Fitting a nanobody to a nucleotidyl transferase domain

This site on a polymerase nucleotidyl transferase domain-containing protein poses a mixed chemical problem. Where a loop runs into a helix, exposed leucines sit among aspartates, a serine and a histidine. A binder has to cover the greasy side chains while compensating the polar groups it takes out of water.

Target sequence: MNRENLVRTIKEILQSSGIKKAYLFGSFARNEKKYHDIDIAIKPPKDFSLLDLAHLENVLEDKTNKKIDIGTIDSIHPLVKKYVKKDLIALL

Starting nanobody: QVQLVESGGGLVQTGDSLRLSCAASGRSISDVDMGWFRQAPGKERELVAAITVFFGSAYYADFAKGRFTISRDNAKNMLYLRMSSLKPEDTAVYYCAAEVLPPGGTYLNSIFYWGQGTQVTVSS

Structure prediction before any mutation:
Amino acid sequence: MNRENLVRTIKEILQSSGIKKAYLFGSFARNEKKYHDIDIAIKPPKDFSLLDLAHLENVLEDKTNKKIDIGTIDSIHPLVKKYVKKDLIALL
Amino acid sequence: QVQLVESGGGLVQTGDSLRLSCAASGRSISDVDMGWFRQAPGKERELVAAITVFFGSAYYADFAKGRFTISRDNAKNMLYLRMSSLKPEDTAVYYCAAEVLPPGGTYLNSIFYWGQGTQVTVSS
Repeated sequence: MNRENLVRTIKEILQSSGIKKAYLFGSFARNEKKYHDIDIAIKPPKDFSLLDLAHLENVLEDKTNKKIDIGTIDSIHPLVKKYVKKDLIALL
Repeated sequence: QVQLVESGGGLVQTGDSLRLSCAASGRSISDVDMGWFRQAPGKERELVAAITVFFGSAYYADFAKGRFTISRDNAKNMLYLRMSSLKPEDTAVYYCAAEVLPPGGTYLNSIFYWGQGTQVTVSS
């Protein structure tokens, strides 16, 4: 699956899961030829548990056949957030 | 608070099936995110399968897909894990878990409740 199709698939799954804000970051977001996993930051909806996060990650991995690493926007350390901001690509 | 008691573990042979049960009390599991975890000696506890309220469907770790089935019986307040095609690498203590969010909270404030665990040993 090419980059354009991966991004579309990820966006569709996040939307259908009730996620309203999400970003790509890391080497995949920078469009690097080699990347280990696809890094996604989300703003979780209310009542979204750690088990829900694991479920969403699993769905994304099943549909993309790629290693997915999901974090939350709020868990990014403020000092690191300034540097990561350059790489962020809005998905939603 | 939630109290969880696992049962159904034991010694089985490679290829066997086994059904684990988790009796919950203190609250209804219909509104609680539930999962099975396992821990082999010298390894970290890992998620096996879960059912959550938000998604409503089951999800499985890669090693469990096609072999394990999580289910719940809300009337009996029971969570189950049916394990088939068992392998020696499935040997572990299996834990039932409940994840509870405080009202209006997020997963940053979640509390996990654990059972005592049930030993599953799969011989070659």

Numbering runs sequentially along each chain, without an antibody scheme. At the start, the nanobody's CDR3 lies against the target from P44 to L51, and its CDR2 follows the target helix out to N58. Each mutant is built on the best design so far, called the template, and compared with it. All structures and binding effects are computational predictions, not measurements.

1. Y107L with F112L is predicted to diminish binding sharply. In CDR3, Y107 rests against target P44, F48, S49, L50 and T72, hydrogen-bonding to T72 and, backbone to backbone, to F48. Binder F112 covers target L50 and L51. With both rings replaced, the nanobody cannot be placed reliably, and this mutant alone cannot separate the two effects.

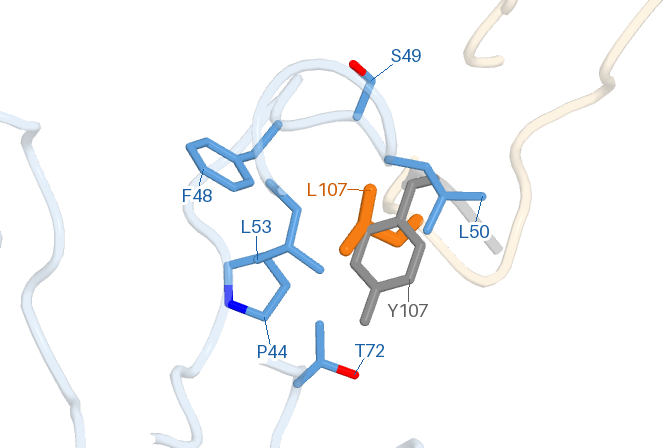
Y107L is shown near target F48, L50 and T72, with the old side chain gray, the new one orange and target residues blue. These views use one predicted model apiece and draw its polar contacts as dashes; some don't hold up in repeat predictions, and the text doesn't count them.

2. D33Y with L101I is far less likely to bind, by the model. In CDR1, D33 hydrogen-bonds to target S49 and sits near the like charge of target D52, while L101 in CDR3 leans on target D47 and S49. No dependable binding mode emerges. Tyrosine's bulk or isoleucine's branching could be responsible.

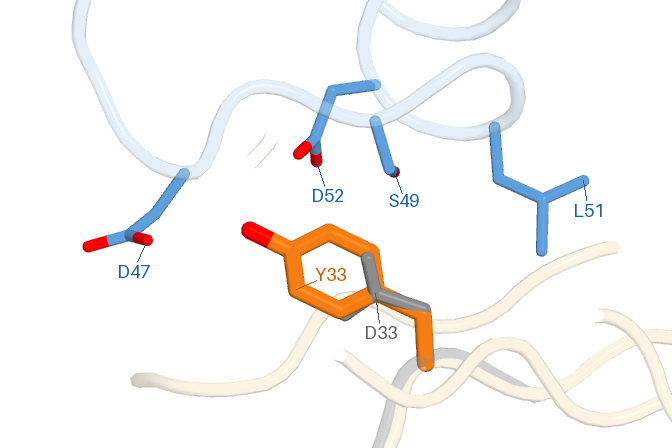
D33Y is overlaid on the template's pose, beside target S49, L51 and D52.

3. With G35R and Y59F, predicted affinity falls steeply. G35 in CDR1 just grazes target L51, and Y59 in CDR2 lies along target A54, H55 and N58. The mutant's placement is uncertain. A long, charged arginine seems ill suited beside a leucine, though the loss of the tyrosine hydroxyl may also matter.

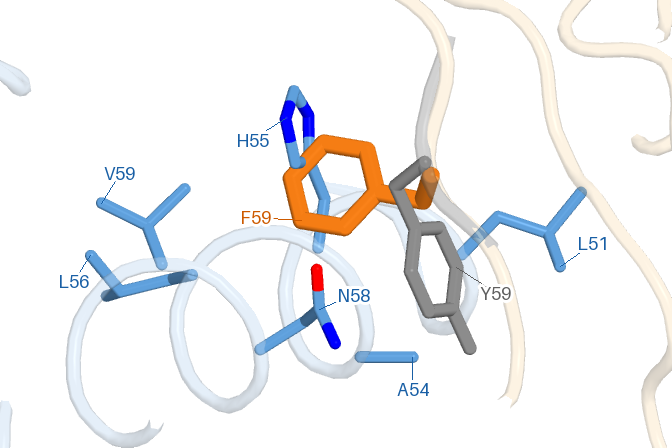
Y59F is superimposed on the template's pose, near target A54, H55 and N58.

4. V32L leaves predicted affinity essentially unchanged. Neither valine nor leucine at this CDR1 position makes a lasting contact with the target, which probably explains the indifference. The starting design remains the template.

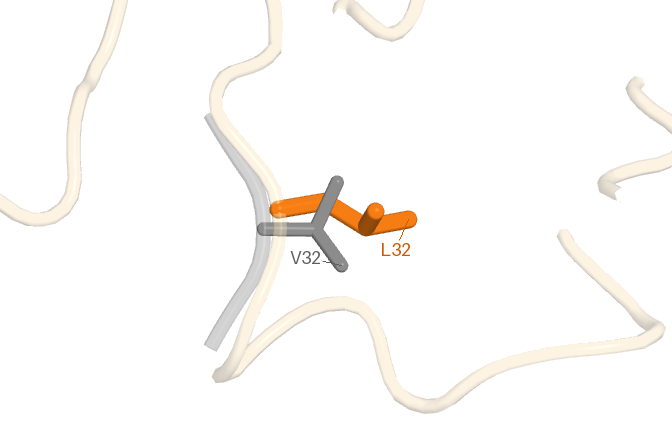
V32L is shown with no target residue near enough to draw.

5. The mutant carrying S57D and L101W is expected to be a much weaker binder. S57 in CDR2 only brushes target H55, while binder L101 fits against target D47 and S49. No convincing complex results. Added negative charge near an acidic surface and an oversized indole are both plausible causes.

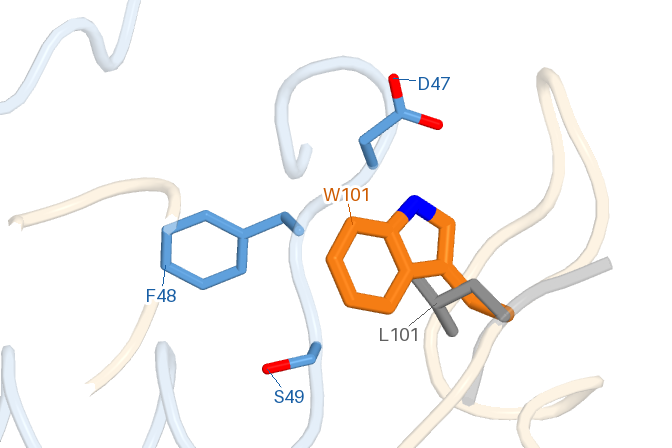
L101W is shown beside target D47, F48 and S49.

6. Y107L alone is predicted to boost binding, and this mutant becomes the template. Leucine keeps contact with target F48, S49, L50 and T72, although both hydrogen bonds and the contact with target P44 drop out. Compact hydrophobic packing apparently suffices, but the contacts do not explain the gain. The first mutant's decline now points to F112L, alone or in combination.

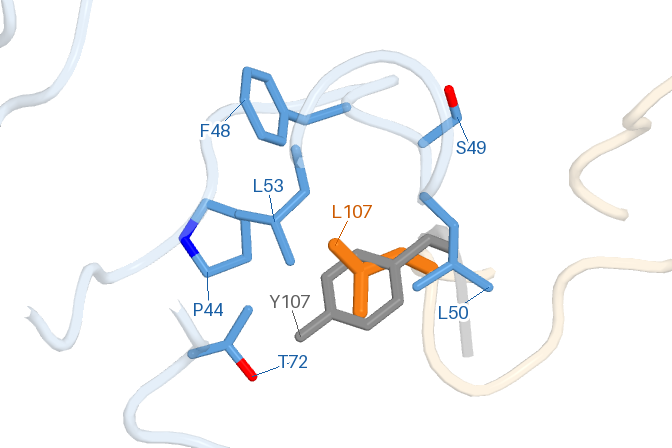
Y107L is shown among target P44, F48, S49, L50 and T72.

7. Y59W with E99N makes predicted affinity fall sharply. In the template, Y59 lines the target helix and hydrogen-bonds to the backbone of target L51. E99 in CDR3 hydrogen-bonds to target S49 and the backbone of L50 and L51, as suits a carboxylate at a helix's amino end. The mutant finds no reliable orientation. Shorter, neutral asparagine may miss those bonds, but tryptophan could also be at fault.

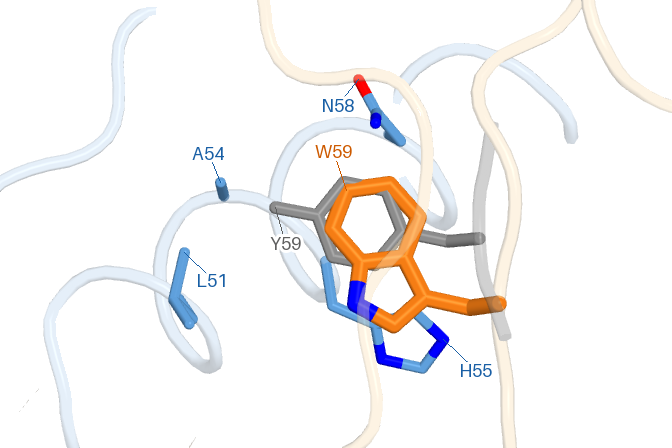
Y59W is shown next to target L51, A54, H55 and N58.

8. F55L is predicted to diminish binding greatly. This CDR2 phenylalanine nestles among target S17, F48, D52 and H55, and with leucine the complex is poorly defined. Since both residues are hydrophobic, the ring's reach and flat face are probably what count.

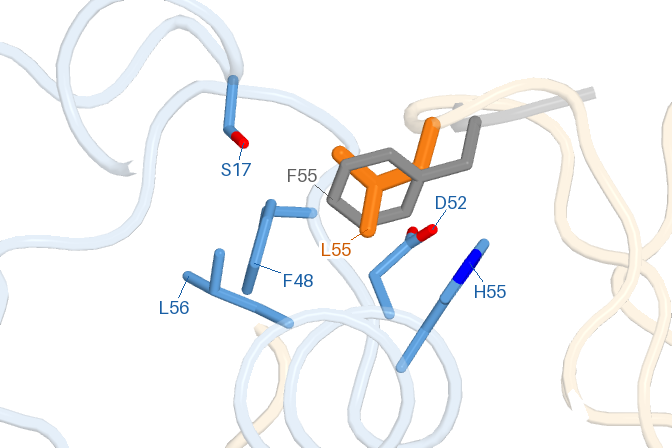
F55L is shown among target S17, F48, D52, H55 and L56.

9. G35Y leaves the nanobody much less likely to bind, by the model. Glycine makes only glancing contact with target L51, and the tyrosine mutant has no trustworthy placement. Taken with the earlier arginine mutant, this suggests that glycine is useful for the room it leaves the target's leucine.

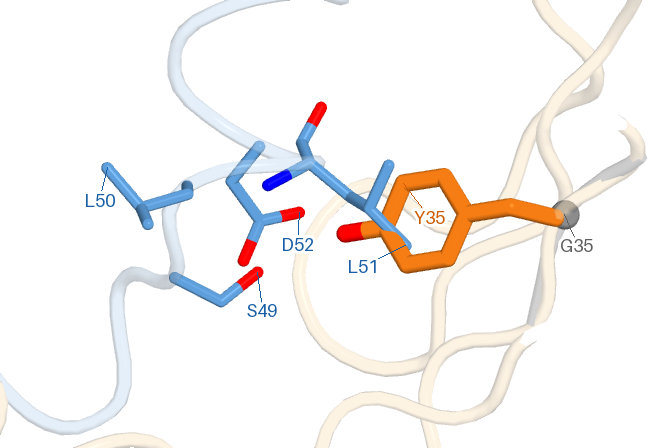
G35Y is laid onto the template's pose, by target S49, L50, L51 and D52.

10. With Y59M, predicted affinity rises, and the mutation joins Y107L in the template. Methionine gives up the hydrogen bond to the target L51 backbone but still lies along target A54, H55 and N58. Elsewhere, binder framework L47 gains contact with target L51, and binder F54 with target S17. A slimmer, flexible side chain may let the surfaces settle together.

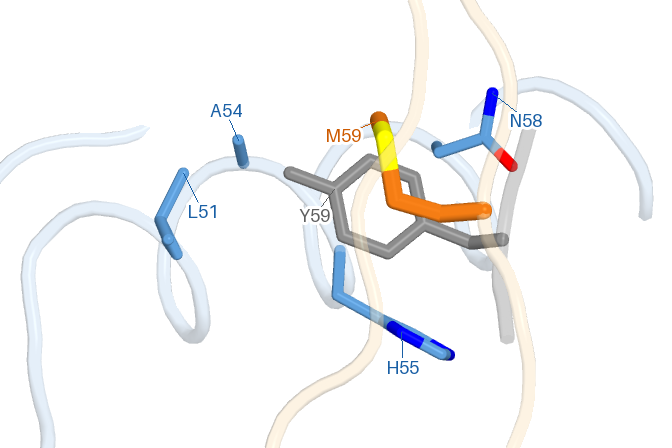
Y59M is shown alongside target L51, A54, H55 and N58.

11. The L101A mutant is expected to be a weaker binder. Leucine sits against target D47 and S49, whereas alanine scarcely reaches them. Lost packing on this loop is the likely cost, and the template keeps its leucine.

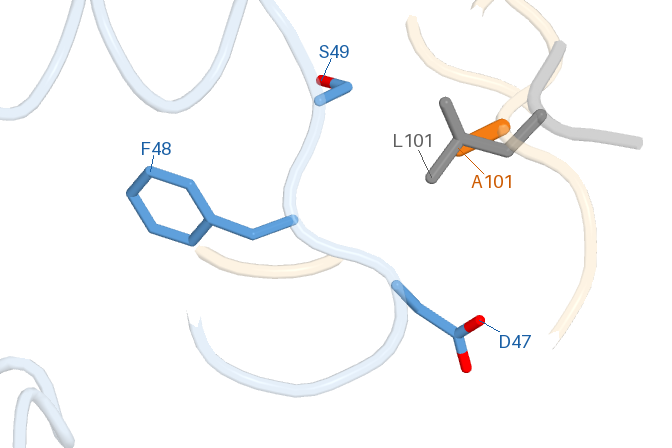
L101A is shown facing target D47, F48 and S49.

12. T52H is predicted to diminish binding severely. The CDR2 threonine tucks against target L51 and D52, hydrogen-bonding to the latter. With histidine there is no credible arrangement of the two proteins, perhaps because an imidazole is too large so near the helix.

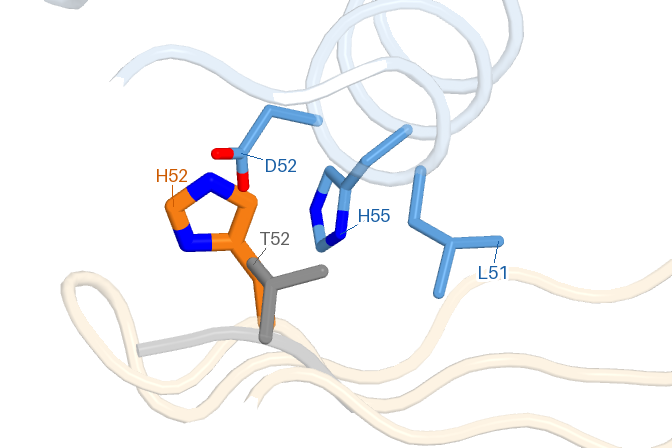
T52H is overlaid on the template's pose, near target L51, D52 and H55.

13. Combining A58R and M59L brings a large fall in predicted affinity. A58 in CDR2 skims target H55, while binder M59 covers target A54, H55 and N58. The mutant's binding geometry is unresolved. Leucine may lack methionine's reach, or arginine may intrude, and the pair cannot tell us which.

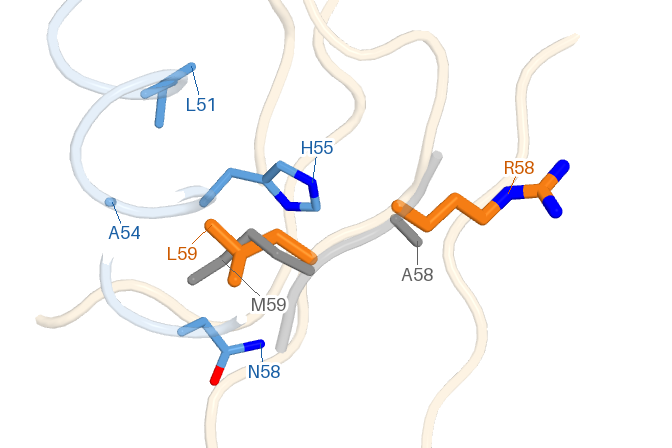
M59L and A58R are shown by target L51, A54, H55 and N58.

14. L101P is far less likely to bind, by the model. Leucine's contacts with target D47 and S49 disappear, and proline makes no persistent ones in their place. The penalty exceeds alanine's, suggesting that proline's constrained backbone also distorts CDR3.

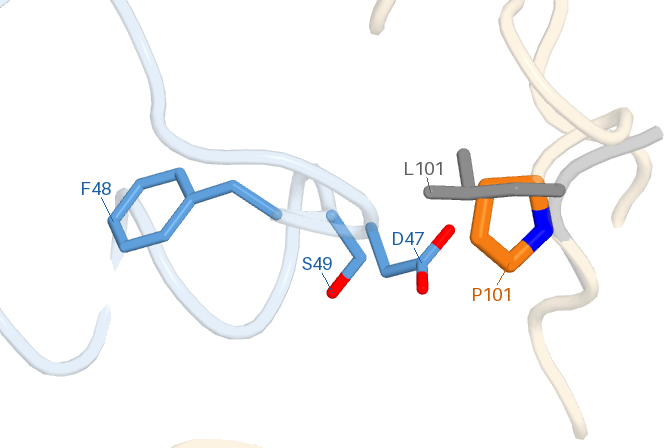
L101P is shown near target D47, F48 and S49.

15. The mutant with D33N and F54Y is expected to be a stronger binder, and both mutations enter the template. Asparagine keeps the hydrogen bond to target S49, replaces the like-charge encounter with target D52 by a hydrogen bond, and touches target L51. In CDR2, Y54 retains the ring's contacts with target S17, P45, F48 and D52, adding a hydrogen bond to the S17 backbone and another from its own backbone to D52. Meanwhile, binder T52 moves its hydrogen bond from target D52 to H55 and lies against that histidine. Relieved repulsion and better polar pairing plausibly both help, but neither mutation is tested alone.

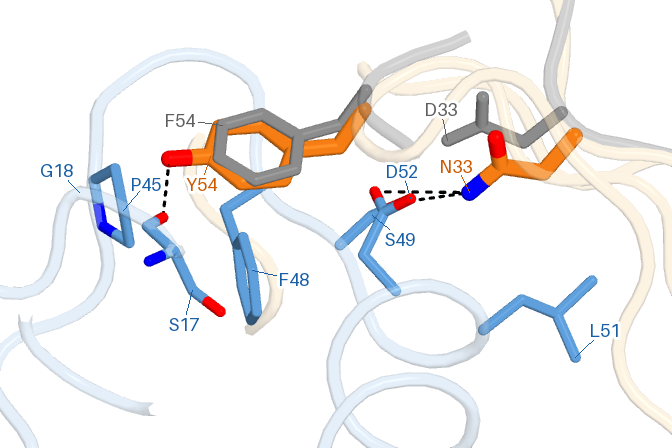
F54Y and D33N are shown with target S17, P45, F48, S49, L51 and D52.

16. With A58F and L101I, predicted affinity falls. Binder F58 gains a backbone hydrogen bond to target H55, which alanine hardly met. However, I101 keeps target S49 while losing D47, and binder framework F37 loses touch with target L51. The lost packing seems to outweigh the new bond, though neither mutation can be singled out.

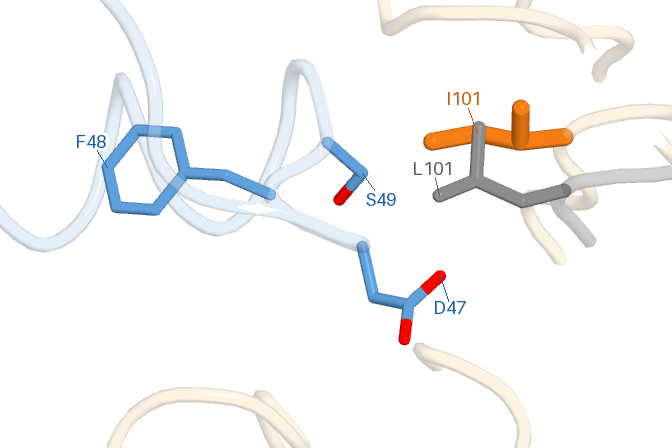
L101I is shown beside target D47, F48 and S49.

The best design is mutant 15, carrying D33N, F54Y, Y59M and Y107L. It is expected to be a much stronger binder than the starting nanobody, and its interface is modelled with confidence.

Final sequence: QVQLVESGGGLVQTGDSLRLSCAASGRSISDVNMGWFRQAPGKERELVAAITVYFGSAMYADFAKGRFTISRDNAKNMLYLRMSSLKPEDTAVYYCAAEVLPPGGTLLNSIFYWGQGTQVTVSS

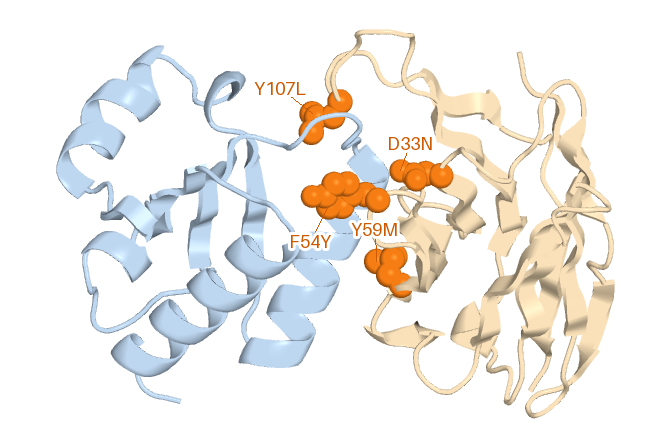
The whole final complex shows the target in pale blue and the binder in pale orange, with side chains that differ from the start as orange spheres.

The predictions favor a hydrophobic cradle for target L50 and L51, built from binder F37, L47, L107 and F112, with glycine at binder position 35 apparently leaving room. Around it, they favor well-matched polar partners: binder E99 at the start of the target helix, neutral N33 bridging target S49 and D52, and a small threonine at binder position 52. Binder K65 keeps a salt bridge with target D62, although no mutant tests it.

In CDR2, the preferred side chains are aromatic rings at 54 and 55, facing target S17, F48 and D52, and a flexible methionine at 59. In CDR3, leucine at 101 fares best against target D47 and S49. The predictions argue against bulk at binder positions 35 and 52, against trading the ring at 55 for leucine, and against alanine or proline at 101. Changing binder E99 or F112 also looks risky, though that evidence comes only from paired mutations.